# Fitting a minibinder to a LuxR family regulator

The surface this binder covers is a largely hydrophobic patch, formed by two helical stretches and the loop between them, with acidic residues along one edge. It belongs to a LuxR family transcriptional regulator from Streptomycetaceae, and the sequence used here may be a single domain.

Target sequence: MVELQAGRREWFCALAWARVLGGQGREADAWETLAPYVATRWWTAVVAAAELLEGWGRIDEAIDLTRTGMEAGHPMALEAYTRLLARHGRAGEAFDLLVPHIHDWVLATALVDVASVAGRDE

The minibinder has 66 residues and lays two helices against the patch.

Starting binder: MSLSLEEFARIMRRKLRRILRELIEEAREGGLSEEWVRREYRRNRREARRIYRLYRRLKRREERRQ

Predicted starting complex, target first:
């Protein structure tokens, strides 16, 4: 318990620092800060790193990273992946991926947001 | 879309009840106002309505193809 809680604080500090570095234009240093956490394939780290890549205009890398995280089986990774797809011109693909999951609240909320972007809502 | 619209609506209402309980608990633990709870619950009800309408449309489309 203590080790898990301490690791969570280290993560939040690392993320905060990476965001500061990214805001200063120090992308390589920001990435290096998060890389150990991304290497574990922990979905929280993968999503945060993908958001940095997206903010730097590295869209294909962000998409590839979230796809890899989705393959690691975390239930929230599909939400992140499909929302990222929808933001970057692939809303139809995101919609098709989400439809089977309409019974899951988190994925259903993503589905309705994606449907709006894809022009498939009412 | 194996569930009837009535069955789906029942599931959505159950999820909204769970969400309300969780919002109340979060407000109590975090010192948040009753107004905060009402605002967040209204947001979730709007989402539930959007989800229901989409399910209805998809189910109608599926039934037309059969």
């Amino acid at each position: 318990m203590v080790e898990l809680q301490a690791g969570r604080r280290e993560w939040f500090c690392a993320l905060a620092w990476a965001r500061v570095l990214g805001g200063q234009g120090r992308e390589a240093d920001a990435w290096e800060t998060l890389a150990p956490y991304v290497a574990t394939r922990w979905w929280t780290a993968v999503v945060a790193a993908a958001e940095l890549l997206e903010g730097w205009g590295r869209i294909d890398e962000a998409i590839d990273l979230t796809r890899t995280g989705m393959e690691a089986g975390h239930p929230m990774a599909l939400e992140a992946y499909t929302r990222l797809l929808a933001r970057h011109g692939r809303a139809g693909e995101a919609f098709d991926l989400l439809v089977p999951h309409i019974h899951d609240w988190v994925l259903a909320t993503a589905l309705v947001d994606v449907a709006s972007v894809a022009g498939r809502d009412e | 879309m194996s569930l009837s619209l009535e069955e789906f609506a029942r599931i959505m209402r159950r999820k909204l009840r769970r969400i309300l309980r969780e919002l109340i608990e979060e407000a109590r633990e975090g010192g948040l106002s009753e107004e905060w709870v009402r605002r967040e619950y209204r947001r979730n009800r709007r989402e539930a309505r959007r989800i229901y309408r989409l399910y209805r449309r998809l189910k109608r489309r599926e039934e037309r193809r059969q």

On the target, Phe95 and Val99 lie in one helix, Ile102 and His103 in the loop, and Trp105 through Ala115 in the next helix. Every residue numbered 95 or higher below is the target's, and the others are the binder's.

Each step makes a substitution in the parent, meaning the best design so far. All structures and outcomes come from computation, and none has been checked in the laboratory.

## The start of helix 1 and the end of helix 2

Step 1, Phe8Pro, is predicted to impair binding severely. Phe8, in binder helix 1, only grazes the target's Ile102, yet with proline the binder has no reliable placement. Proline lacks the backbone NH that helical hydrogen bonds use, so it may distort the helix as well as remove the aromatic ring.

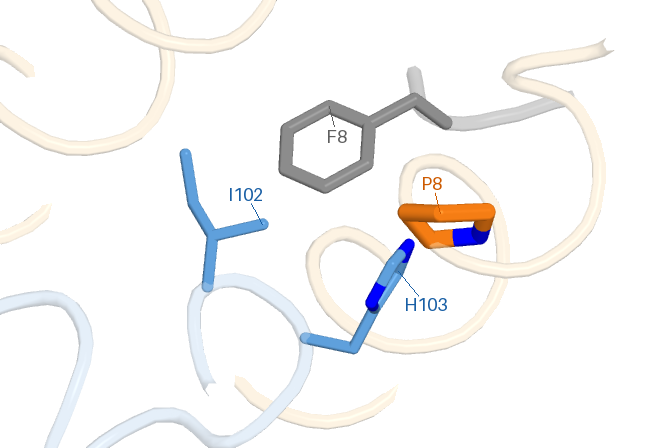
Phe8Pro, overlaid on the parent's pose near Ile102 and His103, with the old side chain in gray, the new one in orange and target residues in blue. Only one of the repeated predictions is pictured each time, with dashes for its possible hydrogen bonds; the discussion ignores those that don't recur across predictions.

In step 2, Arg64Ala leaves predicted binding about the same. Neither side chain makes a lasting target contact from this end of helix 2, which probably explains the tolerance. The parent keeps arginine.

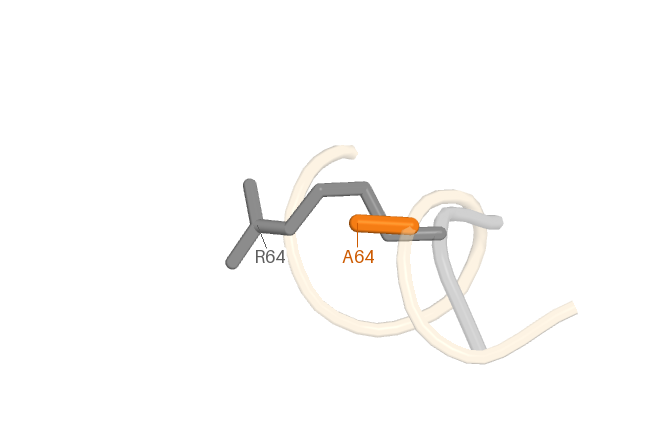
Arg64Ala, with no target residue near enough to draw.

Arg56Lys, in step 3, makes little difference to predicted binding and is not kept. Both residues are positive, and neither engages the target steadily. The binder's Leu54 loses its contact with the target's Phe95 at no apparent cost.

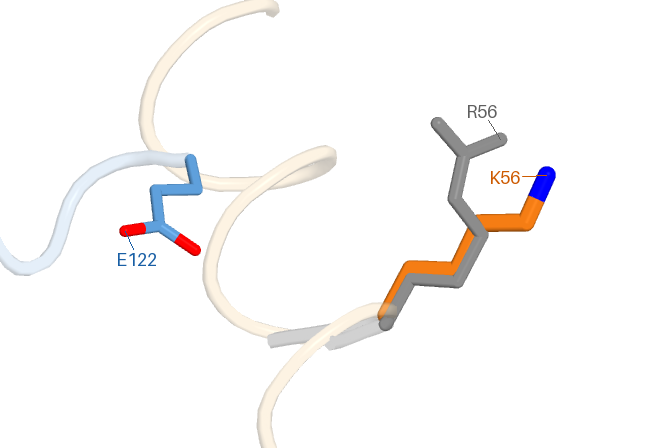
Arg56Lys, shown with the target's Glu122.

## The contact face of helix 2

Step 4 tries Ala48Leu, which is predicted to impair binding sharply. The methyl group of Ala48 rests against the target's Trp105, and with leucine no convincing complex emerges. Several other binder residues surround that tryptophan, so there is probably no room for a larger side chain.

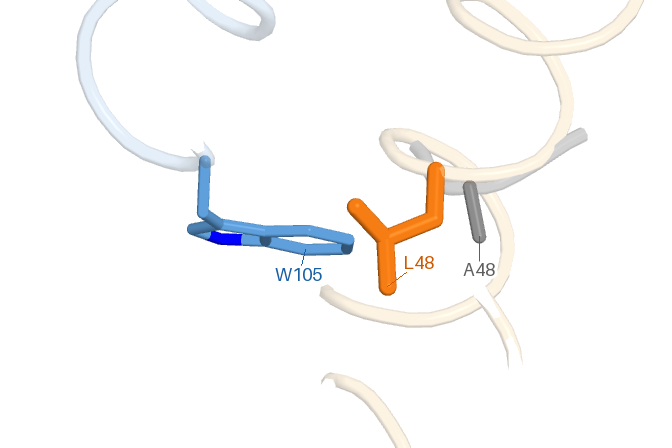
Ala48Leu, overlaid on the parent's pose beside the target's Trp105.

Leu54Tyr is predicted to impair binding greatly in step 5. Leu54 sits among the target's Phe95, Leu111 and Val112, whereas the tyrosine variant cannot be placed with confidence. A rigid ring with a polar tip may be a poor match for this hydrophobic spot.

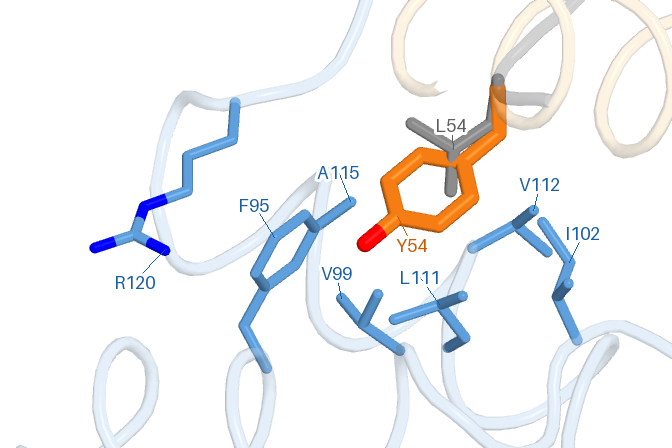
Leu54Tyr, overlaid on the parent's pose among target residues including Phe95, Leu111 and Val112.

## In and around the hydrophobic patch

In step 6, Ile24Arg is predicted to improve binding, and the variant becomes the parent. Neither residue at this helix 1 position has a steady target contact, so the contacts do not explain the gain. Arginine generally suits helices and solvent exposure better than isoleucine does, which might help the binder's own fold.

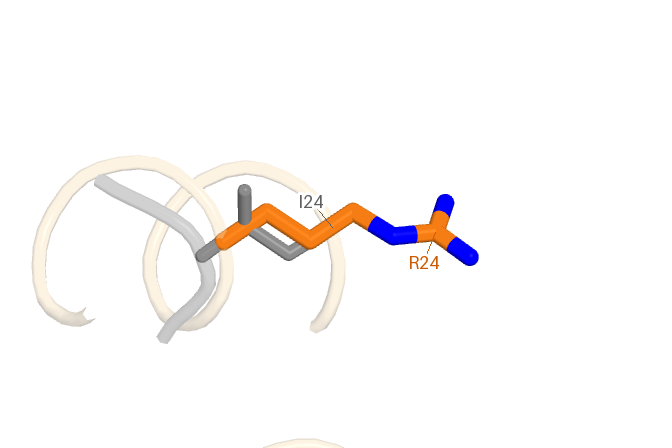
Ile24Arg, with no target residue within drawing range.

Step 7, Leu54Phe, is predicted to impair binding heavily. The ring keeps leucine's contacts with the target's Leu111 and Val112 and also reaches Phe95, Ala115 and Asp121. New hydrogen bonds appear elsewhere, but the binder's Ile51 loses its packing against Trp105 and Val112. Taken with the tyrosine result, this suggests that an aromatic ring here disturbs the surrounding fit, even when it touches more of the target.

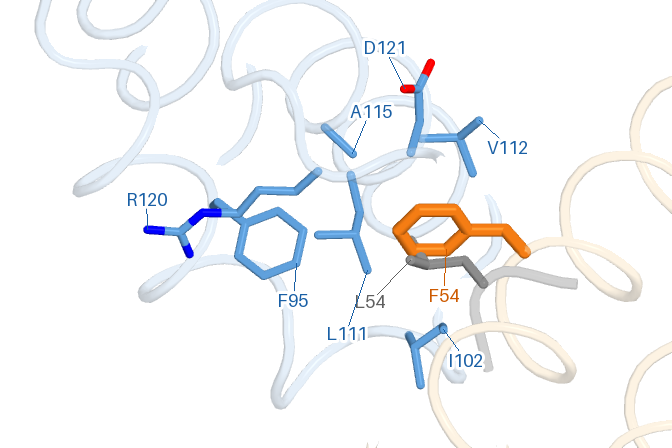
Leu54Phe among target residues including Phe95, Leu111, Val112, Ala115 and Asp121.

With Phe8Met in step 8, predicted binding is strongly impaired. In this parent, Phe8 lies against both Ile102 and His103 of the target loop. Methionine keeps only Ile102, and the binder's Met12 loses contact with Trp105. A flexible chain seems unable to replace the broad, flat ring.

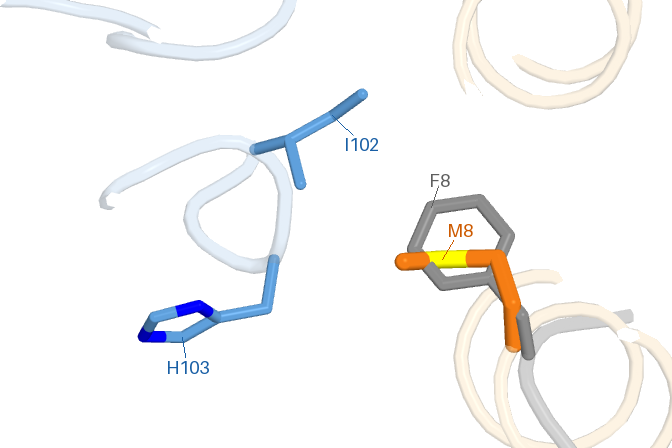
Phe8Met beside the target's Ile102 and His103.

Step 9 makes Leu16Tyr and is predicted to impair binding severely. Leu16, in helix 1, only brushes the target's Trp105, but the variant has no dependable binding position. The larger ring may crowd the tryptophan or the binder's own core, though so slight a contact cannot settle the cause.

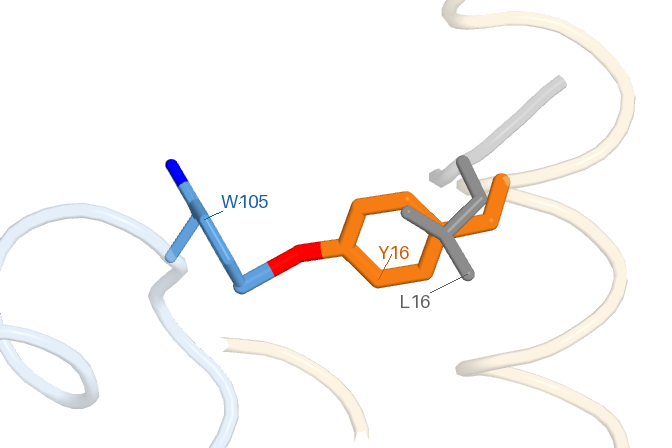
Leu16Tyr near the target's Trp105.

## The middle of helix 2

Arg50Lys, in step 10, has little effect on predicted binding, and the parent stands. Arg50 packs against the target's Val112, hydrogen bonds to its backbone and forms a salt bridge with Asp113. Lysine retains only the packing, and the binder's Met12 slips off Trp105. Those particular polar bonds appear dispensable, at least while a long, positive side chain remains.

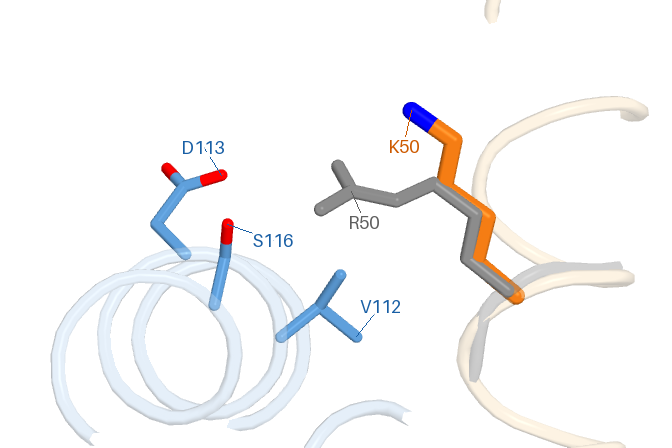
Arg50Lys with the target's Val112, Asp113 and Ser116.

In step 11, Ala48Gln is predicted to impair binding greatly. Where alanine sat against the target's Trp105, glutamine leaves the whole complex uncertain. A polar replacement fares like the hydrophobic one, pointing to size as the likely problem.

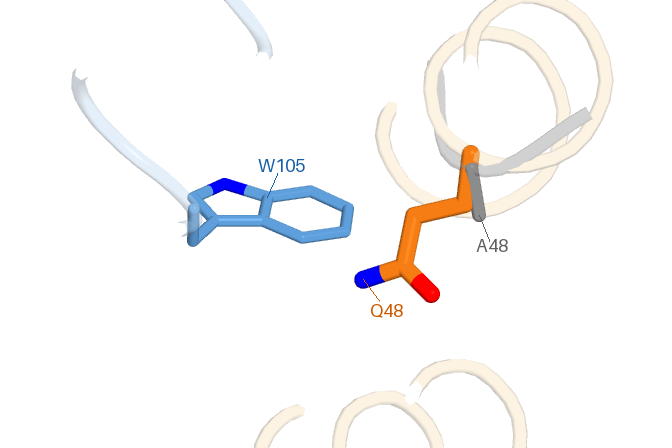
Ala48Gln, overlaid on the parent's pose next to the target's Trp105.

Step 12, Arg50Tyr, is predicted to impair binding sharply. Arginine's hold on the target's Val112 and Asp113 gives way to a binder with no settled placement. Tyrosine offers bulk, but it lacks the charge and flexibility that arginine and lysine share, and either could matter.

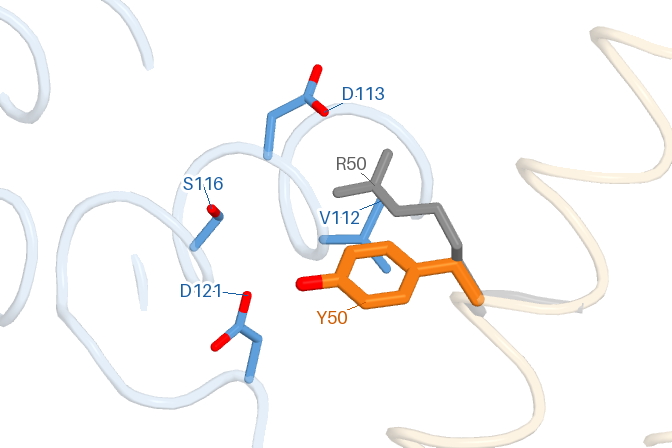
Arg50Tyr, overlaid on the parent's pose near the target's Val112, Asp113, Ser116 and Asp121.

Ala48Leu returns in step 13, now alongside Arg24, and is again predicted to impair binding severely. No reliable complex forms in the model, so the distant arginine apparently does nothing to ease the presumed crowding at the target's Trp105.

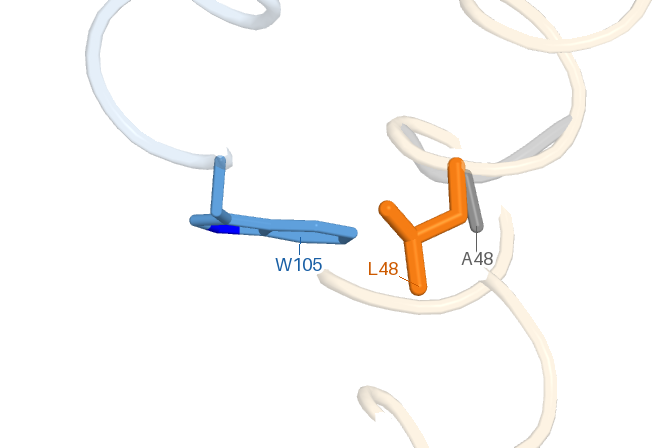
Ala48Leu, overlaid on the pose of the Arg24 parent beside the target's Trp105.

For Arg50Gly in step 14, the prediction is a large impairment of binding. The side chain that met the target's Val112 and Asp113 is gone, and the binder's position becomes uncertain. Glycine can also loosen a helix, but all three replacements fit a preference for a long, positive residue beside this acidic edge.

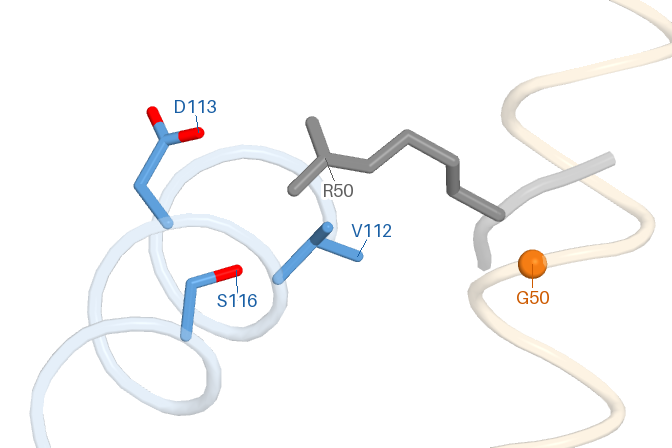
Arg50Gly with the target's Val112, Asp113 and Ser116.

## Helix 1 and the target loop

Step 15 makes Ile11Met, which is predicted to improve binding and joins Arg24 in the parent. Ile11 has no lasting target contact, while methionine reaches the target's His103. The binder's Lys15 also gains a hydrogen bond to the His103 backbone. The longer, unbranched side chain may help helix 1 settle against the loop.

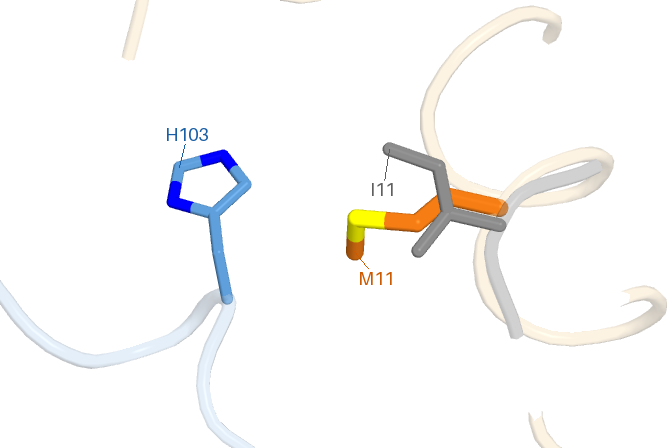
Ile11Met beside the target's His103.

Predicted binding is essentially unchanged by Ala9Gly in step 16. Neither residue holds a contact with the target, and the helix seems to tolerate glycine here. Alanine stays.

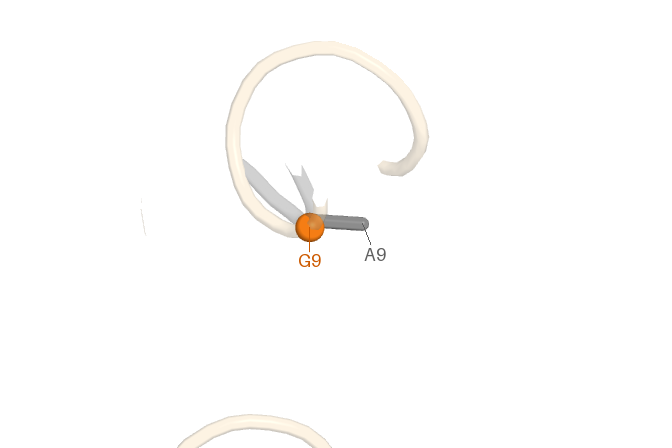
Ala9Gly, with no target residue close enough to show.

In step 17, Lys15Gln neither improves nor impairs predicted binding appreciably, and it is not adopted. Glutamine preserves both the hydrogen bond to the target's His103 backbone and the packing against Trp105. A positive charge therefore seems unnecessary here.

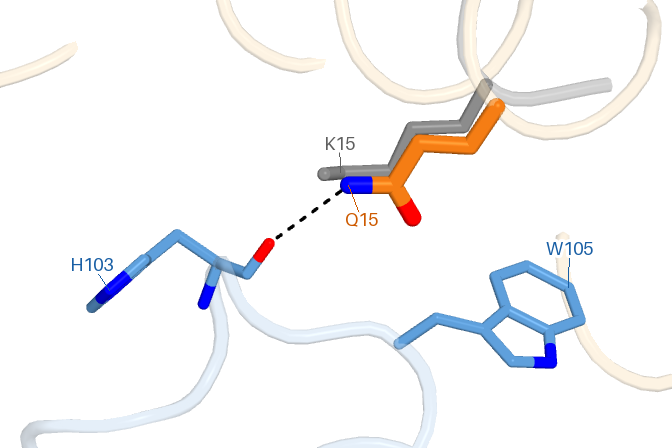
Lys15Gln with the target's His103 and Trp105.

Phe8Ile, in step 18, is predicted to impair binding strongly. Isoleucine only skims the target's Ile102 and His103, where phenylalanine packed against both. The binder's Ile51 picks up a contact with Ile102, but Lys15 loses its hydrogen bond to His103. As with methionine, hydrophobic character alone appears insufficient without the ring's shape.

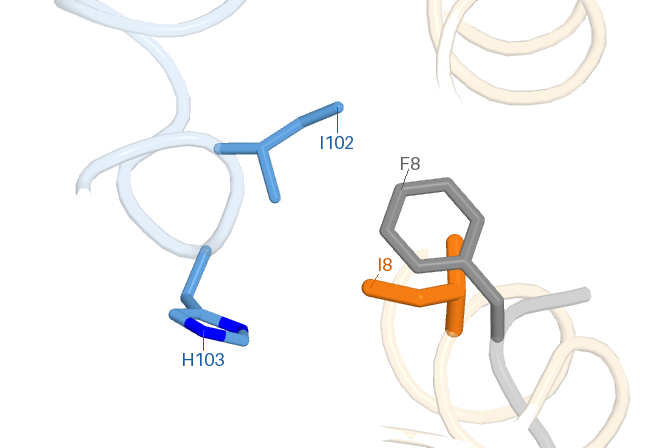
Phe8Ile near the target's Ile102 and His103.

Step 19, Lys15Arg, leaves predicted binding about level, so lysine remains. Arginine still lies against the target's Trp105 but makes no hydrogen bond to His103. That bond thus looks optional, while the tryptophan contact is common to all three residues seen here.

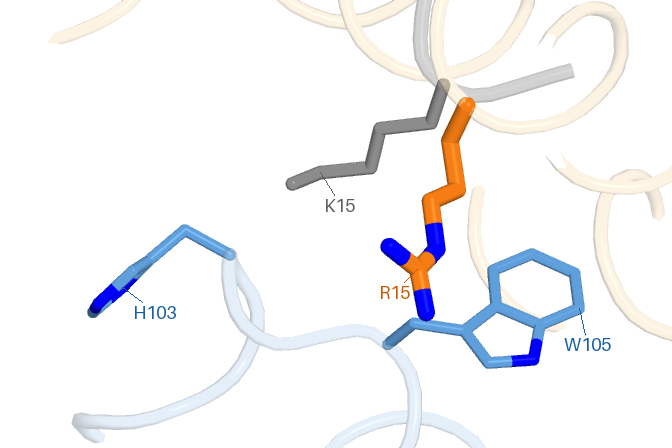
Lys15Arg with the target's His103 and Trp105.

## The whole interface

The best design carries Ile11Met/Ile24Arg. Together these substitutions are predicted to improve binding greatly over the start, and the interface is modelled with confidence.

Final binder: MSLSLEEFARMMRRKLRRILRELREEAREGGLSEEWVRREYRRNRREARRIYRLYRRLKRREERRQ

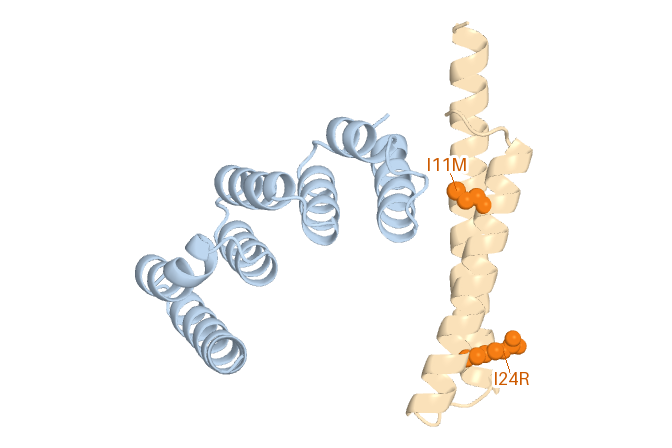
The final complex, with the target in pale blue, the binder in pale orange and the Ile11Met/Ile24Arg side chains as orange spheres.

The predictions favor a binder that surrounds the target's Trp105, here with Met12, Lys15 and Ile19 from helix 1 and Asn44, Glu47, Ala48 and Ile51 from helix 2. The binder's aliphatic Ile51, Leu54 and Leu58 cover the adjoining surface of Phe95, Val99, Ala108, Leu111 and Val112. Its Leu3, Phe8, Met11 and Tyr55 meet the target loop at Ile102 and His103.

Among the positions varied, the models prefer an aromatic ring at 8, methionine's reach at 11, a small residue at 48, leucine at 54 and a long, positive side chain at 50. Position 15 accepts several long polar residues, and away from the interface, arginine is favored over isoleucine at 24. The predictions argue against replacing Phe8, enlarging Ala48, putting tyrosine or glycine at 50, or introducing tyrosine at 16 or an aromatic ring at 54.